# Minibinder variants against a GGDEF domain-containing protein

The target was a GGDEF domain-containing protein from Gammaproteobacteria.

Target sequence: MSSVSSKYIDIPQTLPSAVEFEDLGEHLLCFSARAHAKVVMLYIKFDGLVESINKKQNNLALQAITERLLLRSRESDIYAHIQGMEFANLSIQTSENHVAIVVEKLKNKLAEPIFLDDGSRIKLNAKIGIAEYPANGSTHQDLLYVASRDVH

Starting binder sequence: SQIKSDLKKQISLTKVFLAISKDAGEEEAIRILEGILAKLQELAAQDGLDKKYTYNLMGSYFDVSVAIYQNIQEKAAQ

A model of the two together, with the target as the first chain:
């Protein structure tokens, strides 16, 4: 069977680009404003990662990090590739401890090295910044800016 | 097209609400959102969409999703 209905099965794992993420994020914020929900944006960087890989490994590393971010991820979370080795996560806050739980799970998920298809083993040193809607702004760009500046 | 882009975004949001409903164990909400998701996916796969009908339906589905979320949050606050 050529899996005509399996177009979703054959689709490679990719993350929304920064542009697609902004479009979706503005829709989420529209919902959140109406529903009186709080939203959390995480900005994810990897200290020393770019320096630890060569140009041939760049796409392999992006693929490996994408797979790790999506591994056992909640469908309620939205991940995106922003630029270079920088990523973001958006989610609706569901409890008082939501941010702490998501950050801890994400750091644990990223604690182990990635293994590239060329046989390389690359250590990650994830740093995470946080922004909250509506406390840190009213737009997707506000949240992204605040989260990206909060990265430690 | 713009309407297809808007459908894809709402599909993504509907999946978020479905996940929240599943985490909350809200069986009726799950069934409603599964139906909404299936219909949105059907529309996204069609050519020659009726824009007025489709945007009206999307608006109704958005309203339902808000009500479901708010009901879940009200129960969680008990």
């Amino acid at each position: 069977m050529s899996s005509v209905s399996s177009k979703y099965i054959d689709i490679p794992q990719t993350l929304p680009s920064a542009v697609e993420f902004e479009d979706l994020g503005e829709h989420l914020l529209c919902f959140s404003a109406r529903a009186h929900a709080k939203v959390v944006m995480l900005y994810i960087k990897f200290d020393g990662l770019v320096e630890s890989i060569n140009k041939k490994q760049n796409n392999l590393a992006l693929q490996a990090i994408t797979e790790r971010l999506l591994l056992r991820s909640r469908e309620s979370d939205i991940y995106a590739h922003i630029q270079g080795m920088e990523f973001a996560n958006l989610s609706i806050q569901t409890s008082e401890n939501h941010v702490a739980i998501v950050v801890e799970k994400l750091k644990n998920k990223l604690a182990e090295p990635i293994f590239l298809d060329d046989g390389s083993r690359i250590k990650l040193n994830a740093k995470i910044g946080i922004a909250e809607y509506p406390a840190n702004g009213s737009t997707h760009q506000d949240l992204l800016y605040v989260a990206s500046r909060d990265v430690h | 097209s713009q309407i297809k882009s808007d459908l894809k975004k709402q599909i993504s949001l509907t999946k978020v609400f479905l996940a929240i409903s599943k985490d909350a164990g809200e069986e009726e909400a799950i069934r409603i959102l599964e139906g909404i998701l299936a219909k949105l996916q059907e529309l996204a796969a069609q050519d020659g969409l009726d824009k007025k009908y489709t945007y009206n339906l999307m608006g109704s589905y958005f309203d339902v999703s808000v009500a479901i979320y708010q009901n879940i949050q009200e129960k969680a606050a008990q």

Every structure and outcome below was predicted by computation, not measured in an assay.

## 1. L13S and F62Y

In the starting binder, L13 on helix 1 lay against target H27 and L28, and F62 on helix 3 touched target C30, F31 and R34. Editing both made the modelled interaction much weaker, so the start remained the current lead. The candidate could not be placed reliably on the target. Serine removes most of leucine's nonpolar surface and tyrosine adds a hydroxyl that needs room, so either edit could have been responsible.

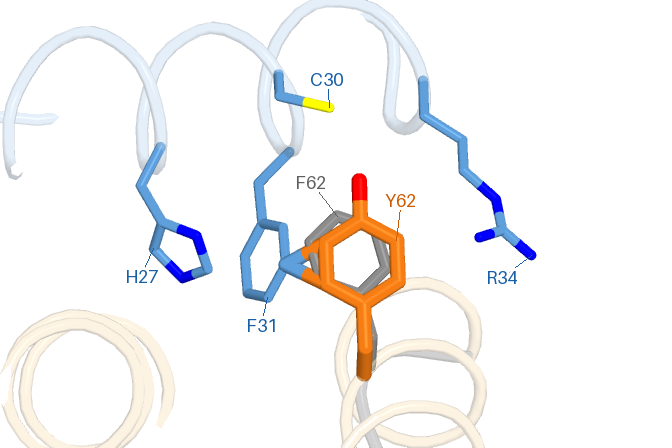
F62Y, with the old side chain in gray, the new one in orange, and target H27, C30, F31 and R34 in blue. Each close-up shows one of several predicted models, with close polar atoms joined by dashes; a bond that most other predictions lack is treated as absent in the text.

## 2. D6E and L13P

Binder D6 had no stable partner on the target, whereas L13 touched target H27 and L28. The pair of edits was predicted to diminish binding sharply and was dropped. Again, no dependable binding arrangement emerged. Proline lacks the backbone hydrogen that helices use for bonding, which made L13P the likelier cause, although it was not tested alone.

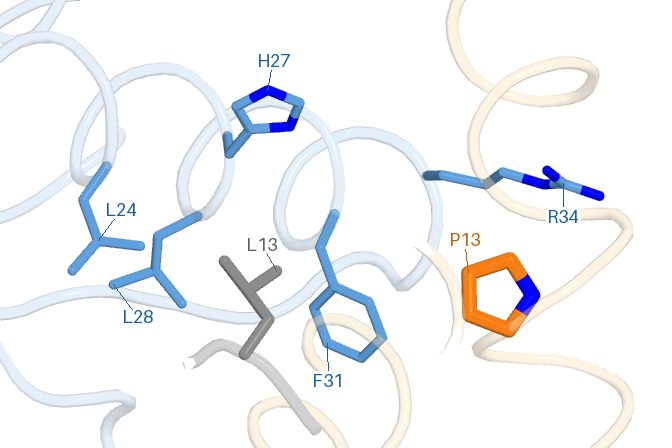
L13P, superimposed on the earlier design's pose, with target L24, H27, L28, F31 and R34.

## 3. V66A

V66, on binder helix 3, nestled among target F31, R34 and A35. With alanine there, the modelled interaction got weaker, and valine stayed. The smaller residue still reached target F31 and A35 but no longer R34, suggesting that valine's two extra methyl groups filled useful space.

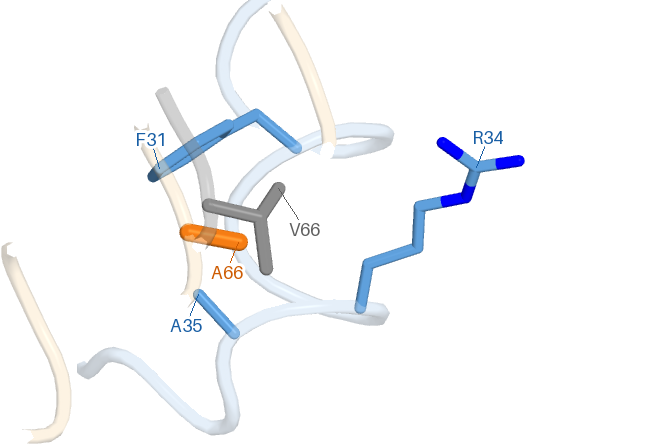
V66A beside target F31, R34 and A35.

## 4. F62I

This candidate changed only binder F62, whose ring rested on target C30, F31 and R34. The edit was predicted to diminish binding and was not kept. Isoleucine merely grazed target R34. Being hydrophobic was apparently not enough here, since a shorter, branched side chain could not cover the same surface as the ring.

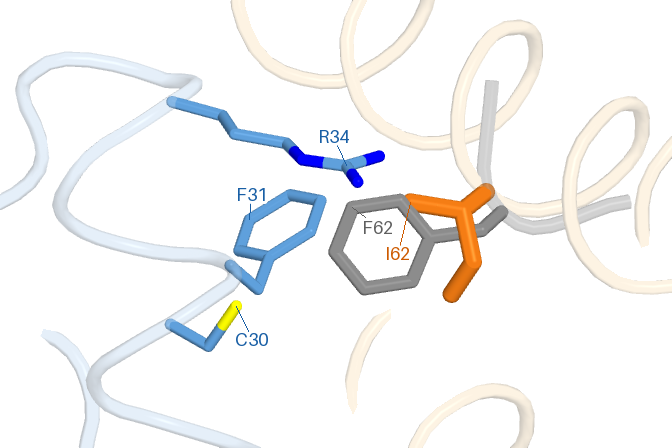
F62I beside target C30, F31 and R34.

## 5. A19D

A19, on binder helix 1, touched E75 and S76 in a target loop. The modelled interaction became much stronger with aspartate, and this candidate became the current lead.

D19 lay against target R74, formed a salt bridge with it and hydrogen bonded to target S76. A carboxylate probably suited this polar loop because it could engage both a positive charge and a hydrogen bond donor, which alanine's methyl group could not. One helical turn away, binder K15 gained a salt bridge with target E75. Binder K9 also reached target L24, while binder V16 lost contact with target I78.

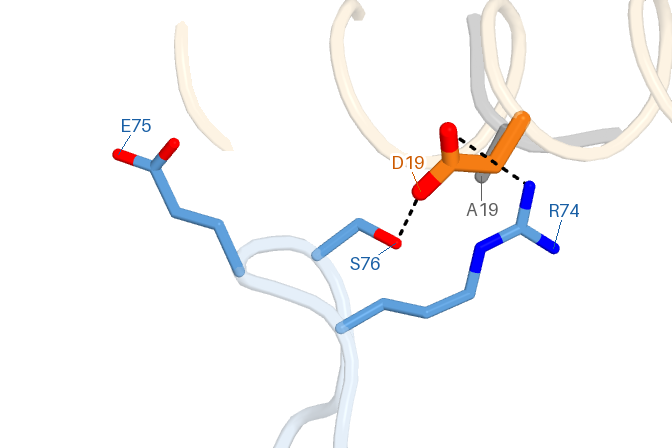
A19D with target R74, E75 and S76.

## 6. K15I and F62D

Binder K15 touched target E75 and S76 and paired with the charge of E75, while binder F62 covered target C30, F31 and R34. Together, the edits weakened the modelled interaction, and neither was retained.

I15 still touched target E75 but could not form the salt bridge. D62 traded the ring's packing for a salt bridge with target R34. New contacts elsewhere, including binder D23 against target R74, apparently did not compensate. Both edits removed interactions, so the loss could not be assigned to just one.

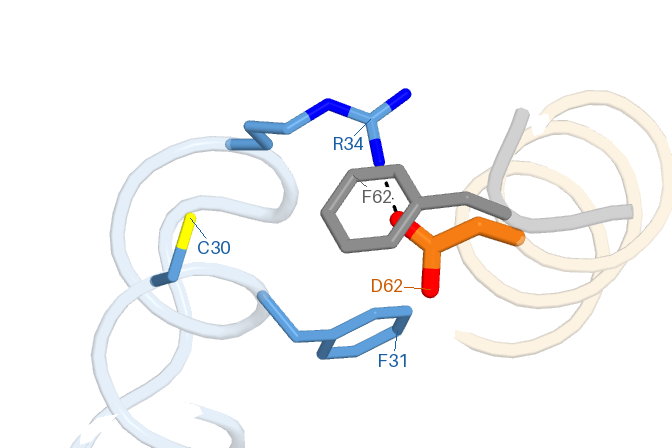
F62D beside target C30, F31 and R34.

## 7. S5R

S5, near the beginning of binder helix 1, only brushed target D23. Arginine left predicted binding about the same, and the current lead stood. Despite their opposite charges, R5 did not settle against target D23 in this candidate, perhaps because the long side chain stayed mobile. Binder Q10 gained a hydrogen bond to target H27, and binder F62 also reached that histidine, without evident benefit.

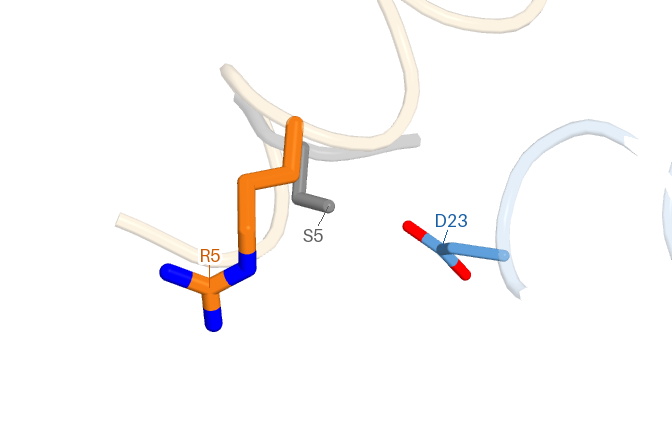
S5R near target D23.

## 8. V64D

V64 lay on binder helix 3 and made no lasting contact with the target. The edit was predicted to boost binding, and it joined A19D in the current lead. D64 had no stable target partner either, so the contacts did not explain the gain. An indirect effect on the binder's charge or helix arrangement was possible.

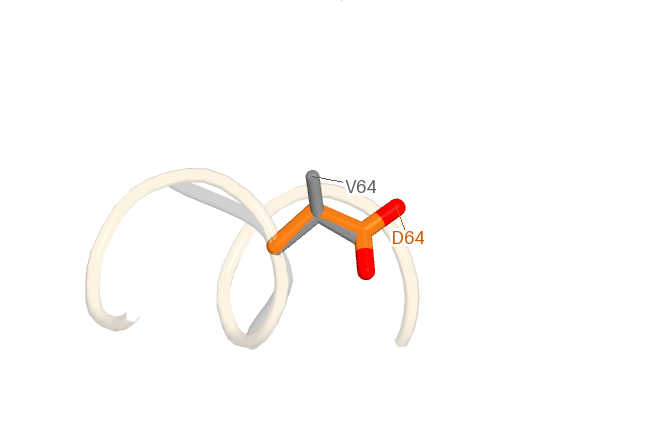
V64D, with no target residue near enough to be shown.

## 9. K15H and V16R

On binder helix 1, K15 formed its salt bridge with target E75, and both K15 and V16 touched target S76. The modelled interaction was essentially unchanged by the two edits, which were set aside.

H15 touched target E75 without the salt bridge. R16 stretched across target L28, S76 and I92 and hydrogen bonded to the backbone of target L90, while binder K9, S12 and L13 lost contact with target L24. Gains and losses may have cancelled, so neither edit was shown to be neutral alone.

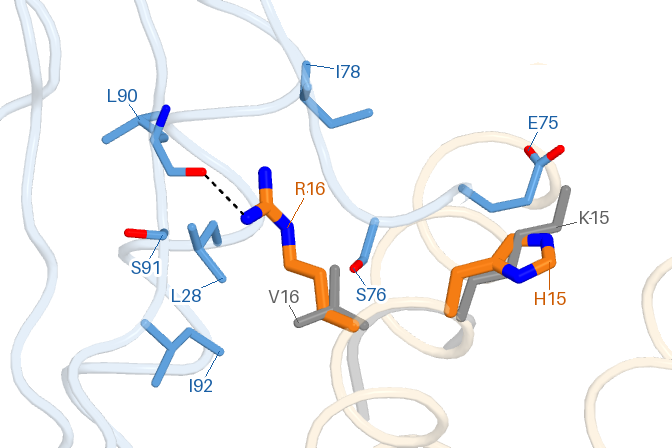
V16R and K15H with target L28, E75, S76, I78, L90, S91 and I92.

## 10. L13Q and Q73G

In the current lead, L13 sat against target L24, H27 and L28, and Q73 on helix 3 skimmed target T94. This combination was predicted to diminish binding greatly and was discarded.

Q13 hydrogen bonded to the side chain and backbone of target H27 and touched target L28 and F31, while G73 had no stable contact. Binder S12 lost target L24, and binder Y69 lost its hydrogen bond to the backbone of target Q93. Burying a polar amide among nonpolar groups may have cost more than its hydrogen bonds repaid, and glycine may have loosened helix 3.

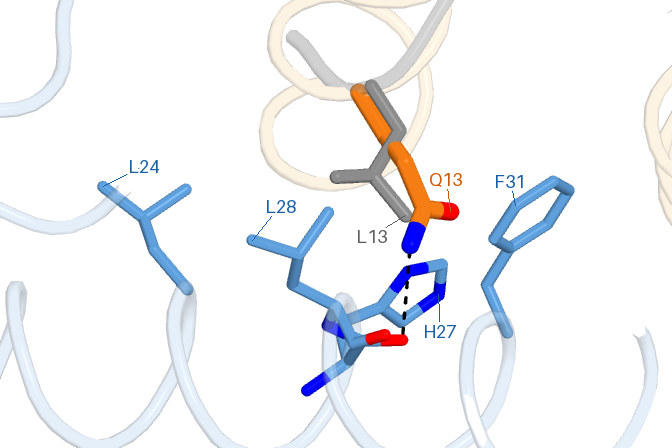
L13Q among target L24, H27, L28 and F31.

## 11. S5R and S65A

Both binder serines made only glancing contacts, S5 with target D23 and S65, on helix 3, with target F31. Predicted binding held about level after the edits, so the current lead was unchanged. R5 again found no stable partner, and A65 only grazed target F31. The hydroxyl of S65 therefore seemed to contribute little.

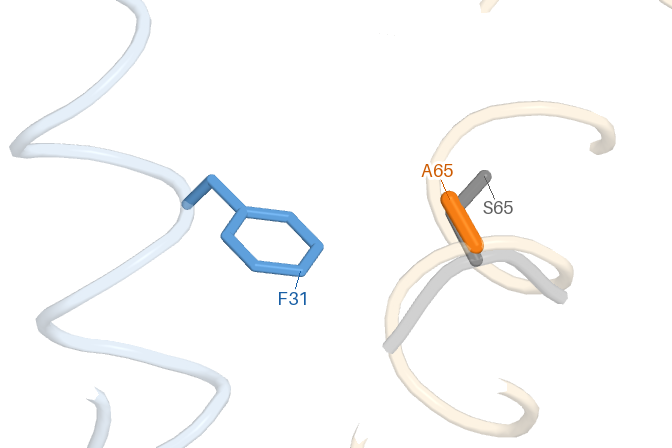
S65A near target F31.

## 12. V66E

This edit put a negative charge in place of binder V66, which touched target F31, R34 and A35. The modelled interaction weakened, and valine was retained.

E66 formed a salt bridge with target R34, but valine's packing was gone and the binder shifted. Binder K8 now paired with target E20, while binder L13 left target L24 and L28 and reached F31. Taken with V66A, this suggested that position 66 needed a snug nonpolar fit, which a charge pair could not replace.

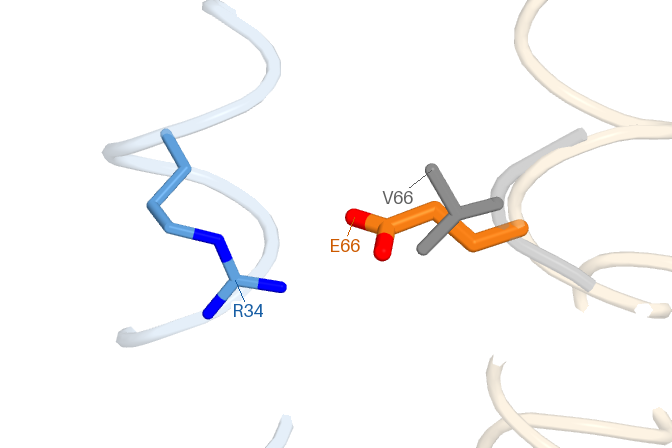
V66E with target R34, the old binder superimposed on the new pose.

## 13. D19Q

Binder D19 formed a salt bridge with target R74 and a hydrogen bond with target S76. Glutamine was predicted to diminish binding, so aspartate stayed. Q19 touched both residues but made neither bond. The salt bridge from binder K15 to target E75 also disappeared, as did hydrogen bonds from binder Y69 and Q70 to the target backbone. With alanine and glutamine both behind aspartate, the negative charge probably mattered more than contact alone.

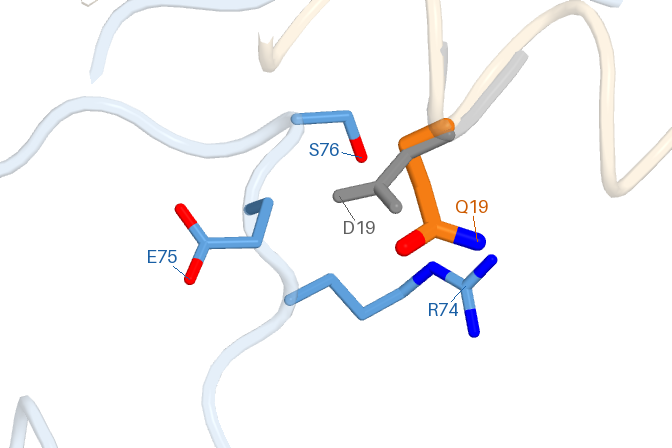
D19Q with target R74, E75 and S76.

## 14. S5R and F17I

Binder S5 lightly touched target D23, and F17, further along helix 1, lay against target F31 and I92. The modelled interaction got stronger, and both edits entered the current lead.

This time R5 formed a salt bridge with target D23. I17 kept contact with target F31 but not I92. Nearby, binder V16 reached target I92, L13 reached target F31 and Q10 hydrogen bonded to target H27. Binder K9 lost a salt bridge with target D23, and binder S12 and L13 lost target L24. The smaller isoleucine may have let helix 1 settle differently. Since S5R alone had changed little, F17I probably contributed, but it was never tested separately.

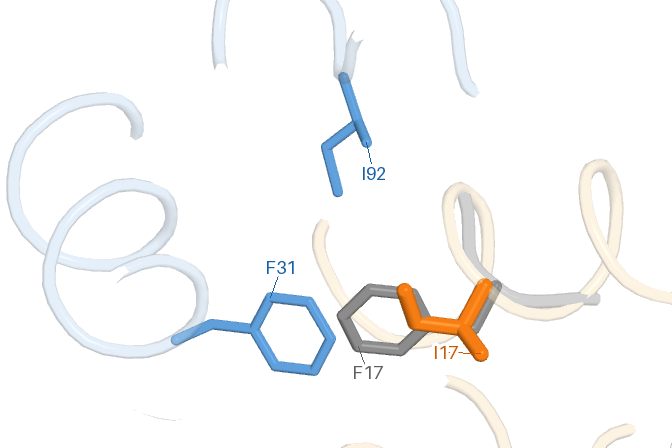
F17I beside target F31 and I92.

## 15. Q10E

Q10, on binder helix 1, hydrogen bonded to target H27. Glutamate made no appreciable difference to predicted binding and was not adopted. E10 kept a hydrogen bond to the same histidine, plausibly because the two side chains have similar reach and both carry an accepting oxygen.

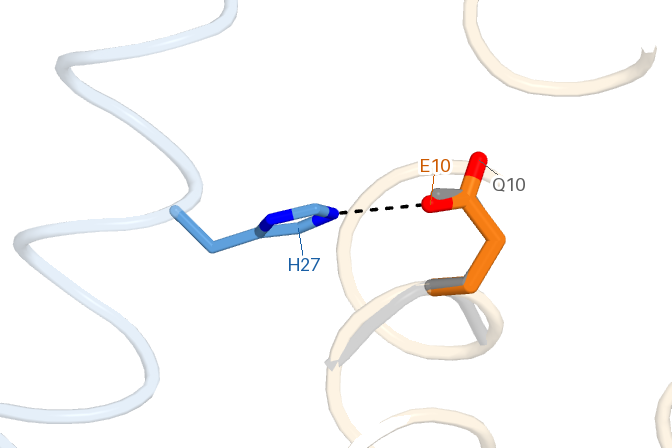
Q10E next to target H27.

## 16. E28K and S65M

Binder E28, on helix 2, had no consistent target contact, and S65 lay just within reach of target F31. The modelled interaction stayed much the same, and neither edit was carried forward. K28 found no partner, M65 still only brushed target F31, and binder Q10 lost its hydrogen bond to target H27. Both edited positions appeared peripheral to the interface.

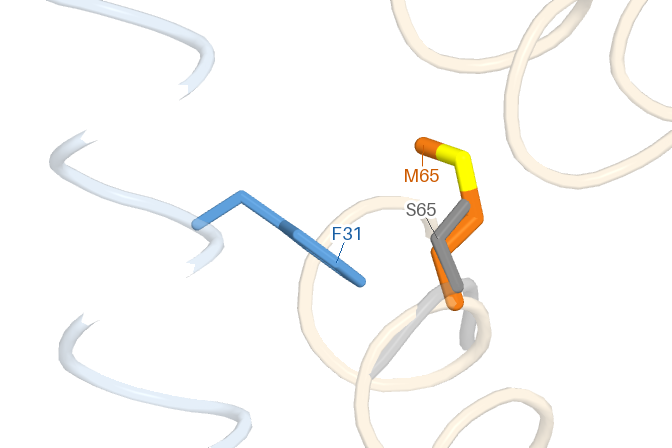
S65M near target F31.

## 17. R5N

In the current lead, R5 formed a salt bridge with target D23. Predicted binding was about the same with asparagine, and R5 remained. N5 made no persistent target contact, so the salt bridge seemed dispensable, as ion pairs exposed to water often are. This supported the inference that F17I mattered in candidate 14.

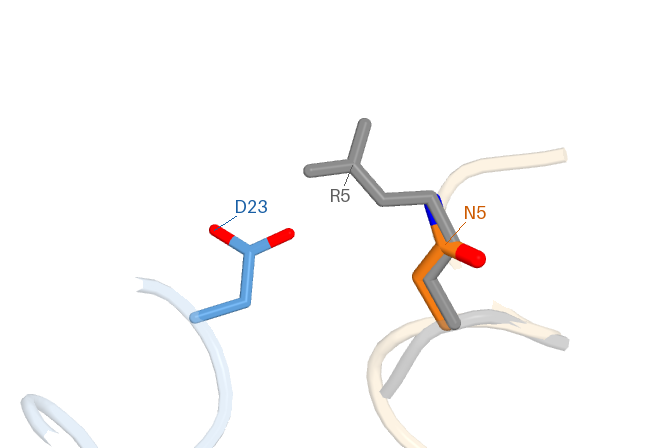
R5N near target D23.

## 18. S65M

Binder S65, with its marginal contact to target F31, was now edited alone. The modelled interaction got neither clearly stronger nor weaker, and serine stayed. The longer methionine still only skimmed target F31, perhaps because this position did not point squarely at it. The hydrogen bond from binder Q10 to target H27 was again lost at no apparent cost.

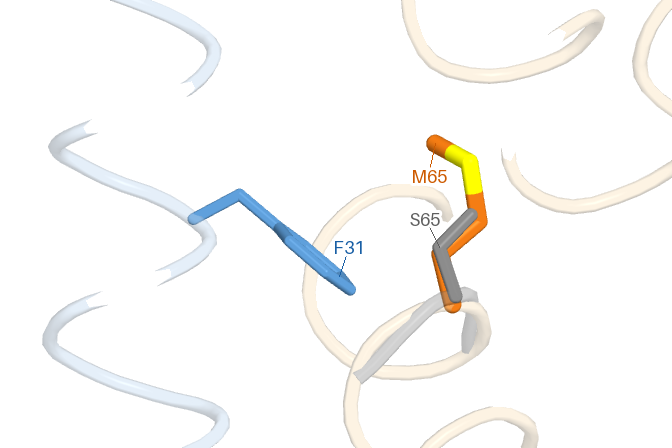
S65M alongside target F31.

## The final design and what the target favored

The best design overall was candidate 14, which carried S5R, F17I, A19D and V64D. Its modelled interaction was much stronger than that of the start, and its interface was predicted with confidence.

Final binder sequence: SQIKRDLKKQISLTKVILDISKDAGEEEAIRILEGILAKLQELAAQDGLDKKYTYNLMGSYFDDSVAIYQNIQEKAAQ

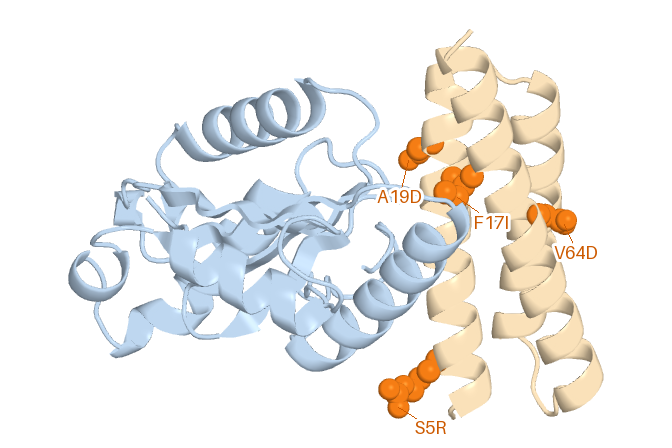
The whole final complex, with the target in pale blue, the binder in pale orange and the side chains that differ from the start as orange spheres.

The predictions favored a nonpolar face, built from binder helices 1 and 3, over target F31, I92 and their neighbors. Binder L13, V16, I17, I20, F62, V66 and Y69 supplied it. Phenylalanine did better than isoleucine at position 62, and valine better than alanine or glutamate at 66. Isoleucine suited position 17, at least alongside an edit at 5. Leucine was the safest choice at 13, since every candidate lacking it fell far behind, although each also carried a second edit. I20 and Y69 were never varied.

Beside that face, the predictions favored charges complementary to the target, above all aspartate at binder position 19 facing target R74 and S76. Further salt bridges joined binder K15 to target E75, binder D23 to target R74 and binder D63 to target R34, though their separate worth was not established. Aspartate at 64 helped for reasons the contacts did not reveal, while positions 5, 10 and 65 tolerated the edits tried.

The predictions argued against neutralizing binder D19, shrinking F62 or V66, exchanging nonpolar packing for a salt bridge with target R34 and, most likely, placing a polar residue or proline at position 13.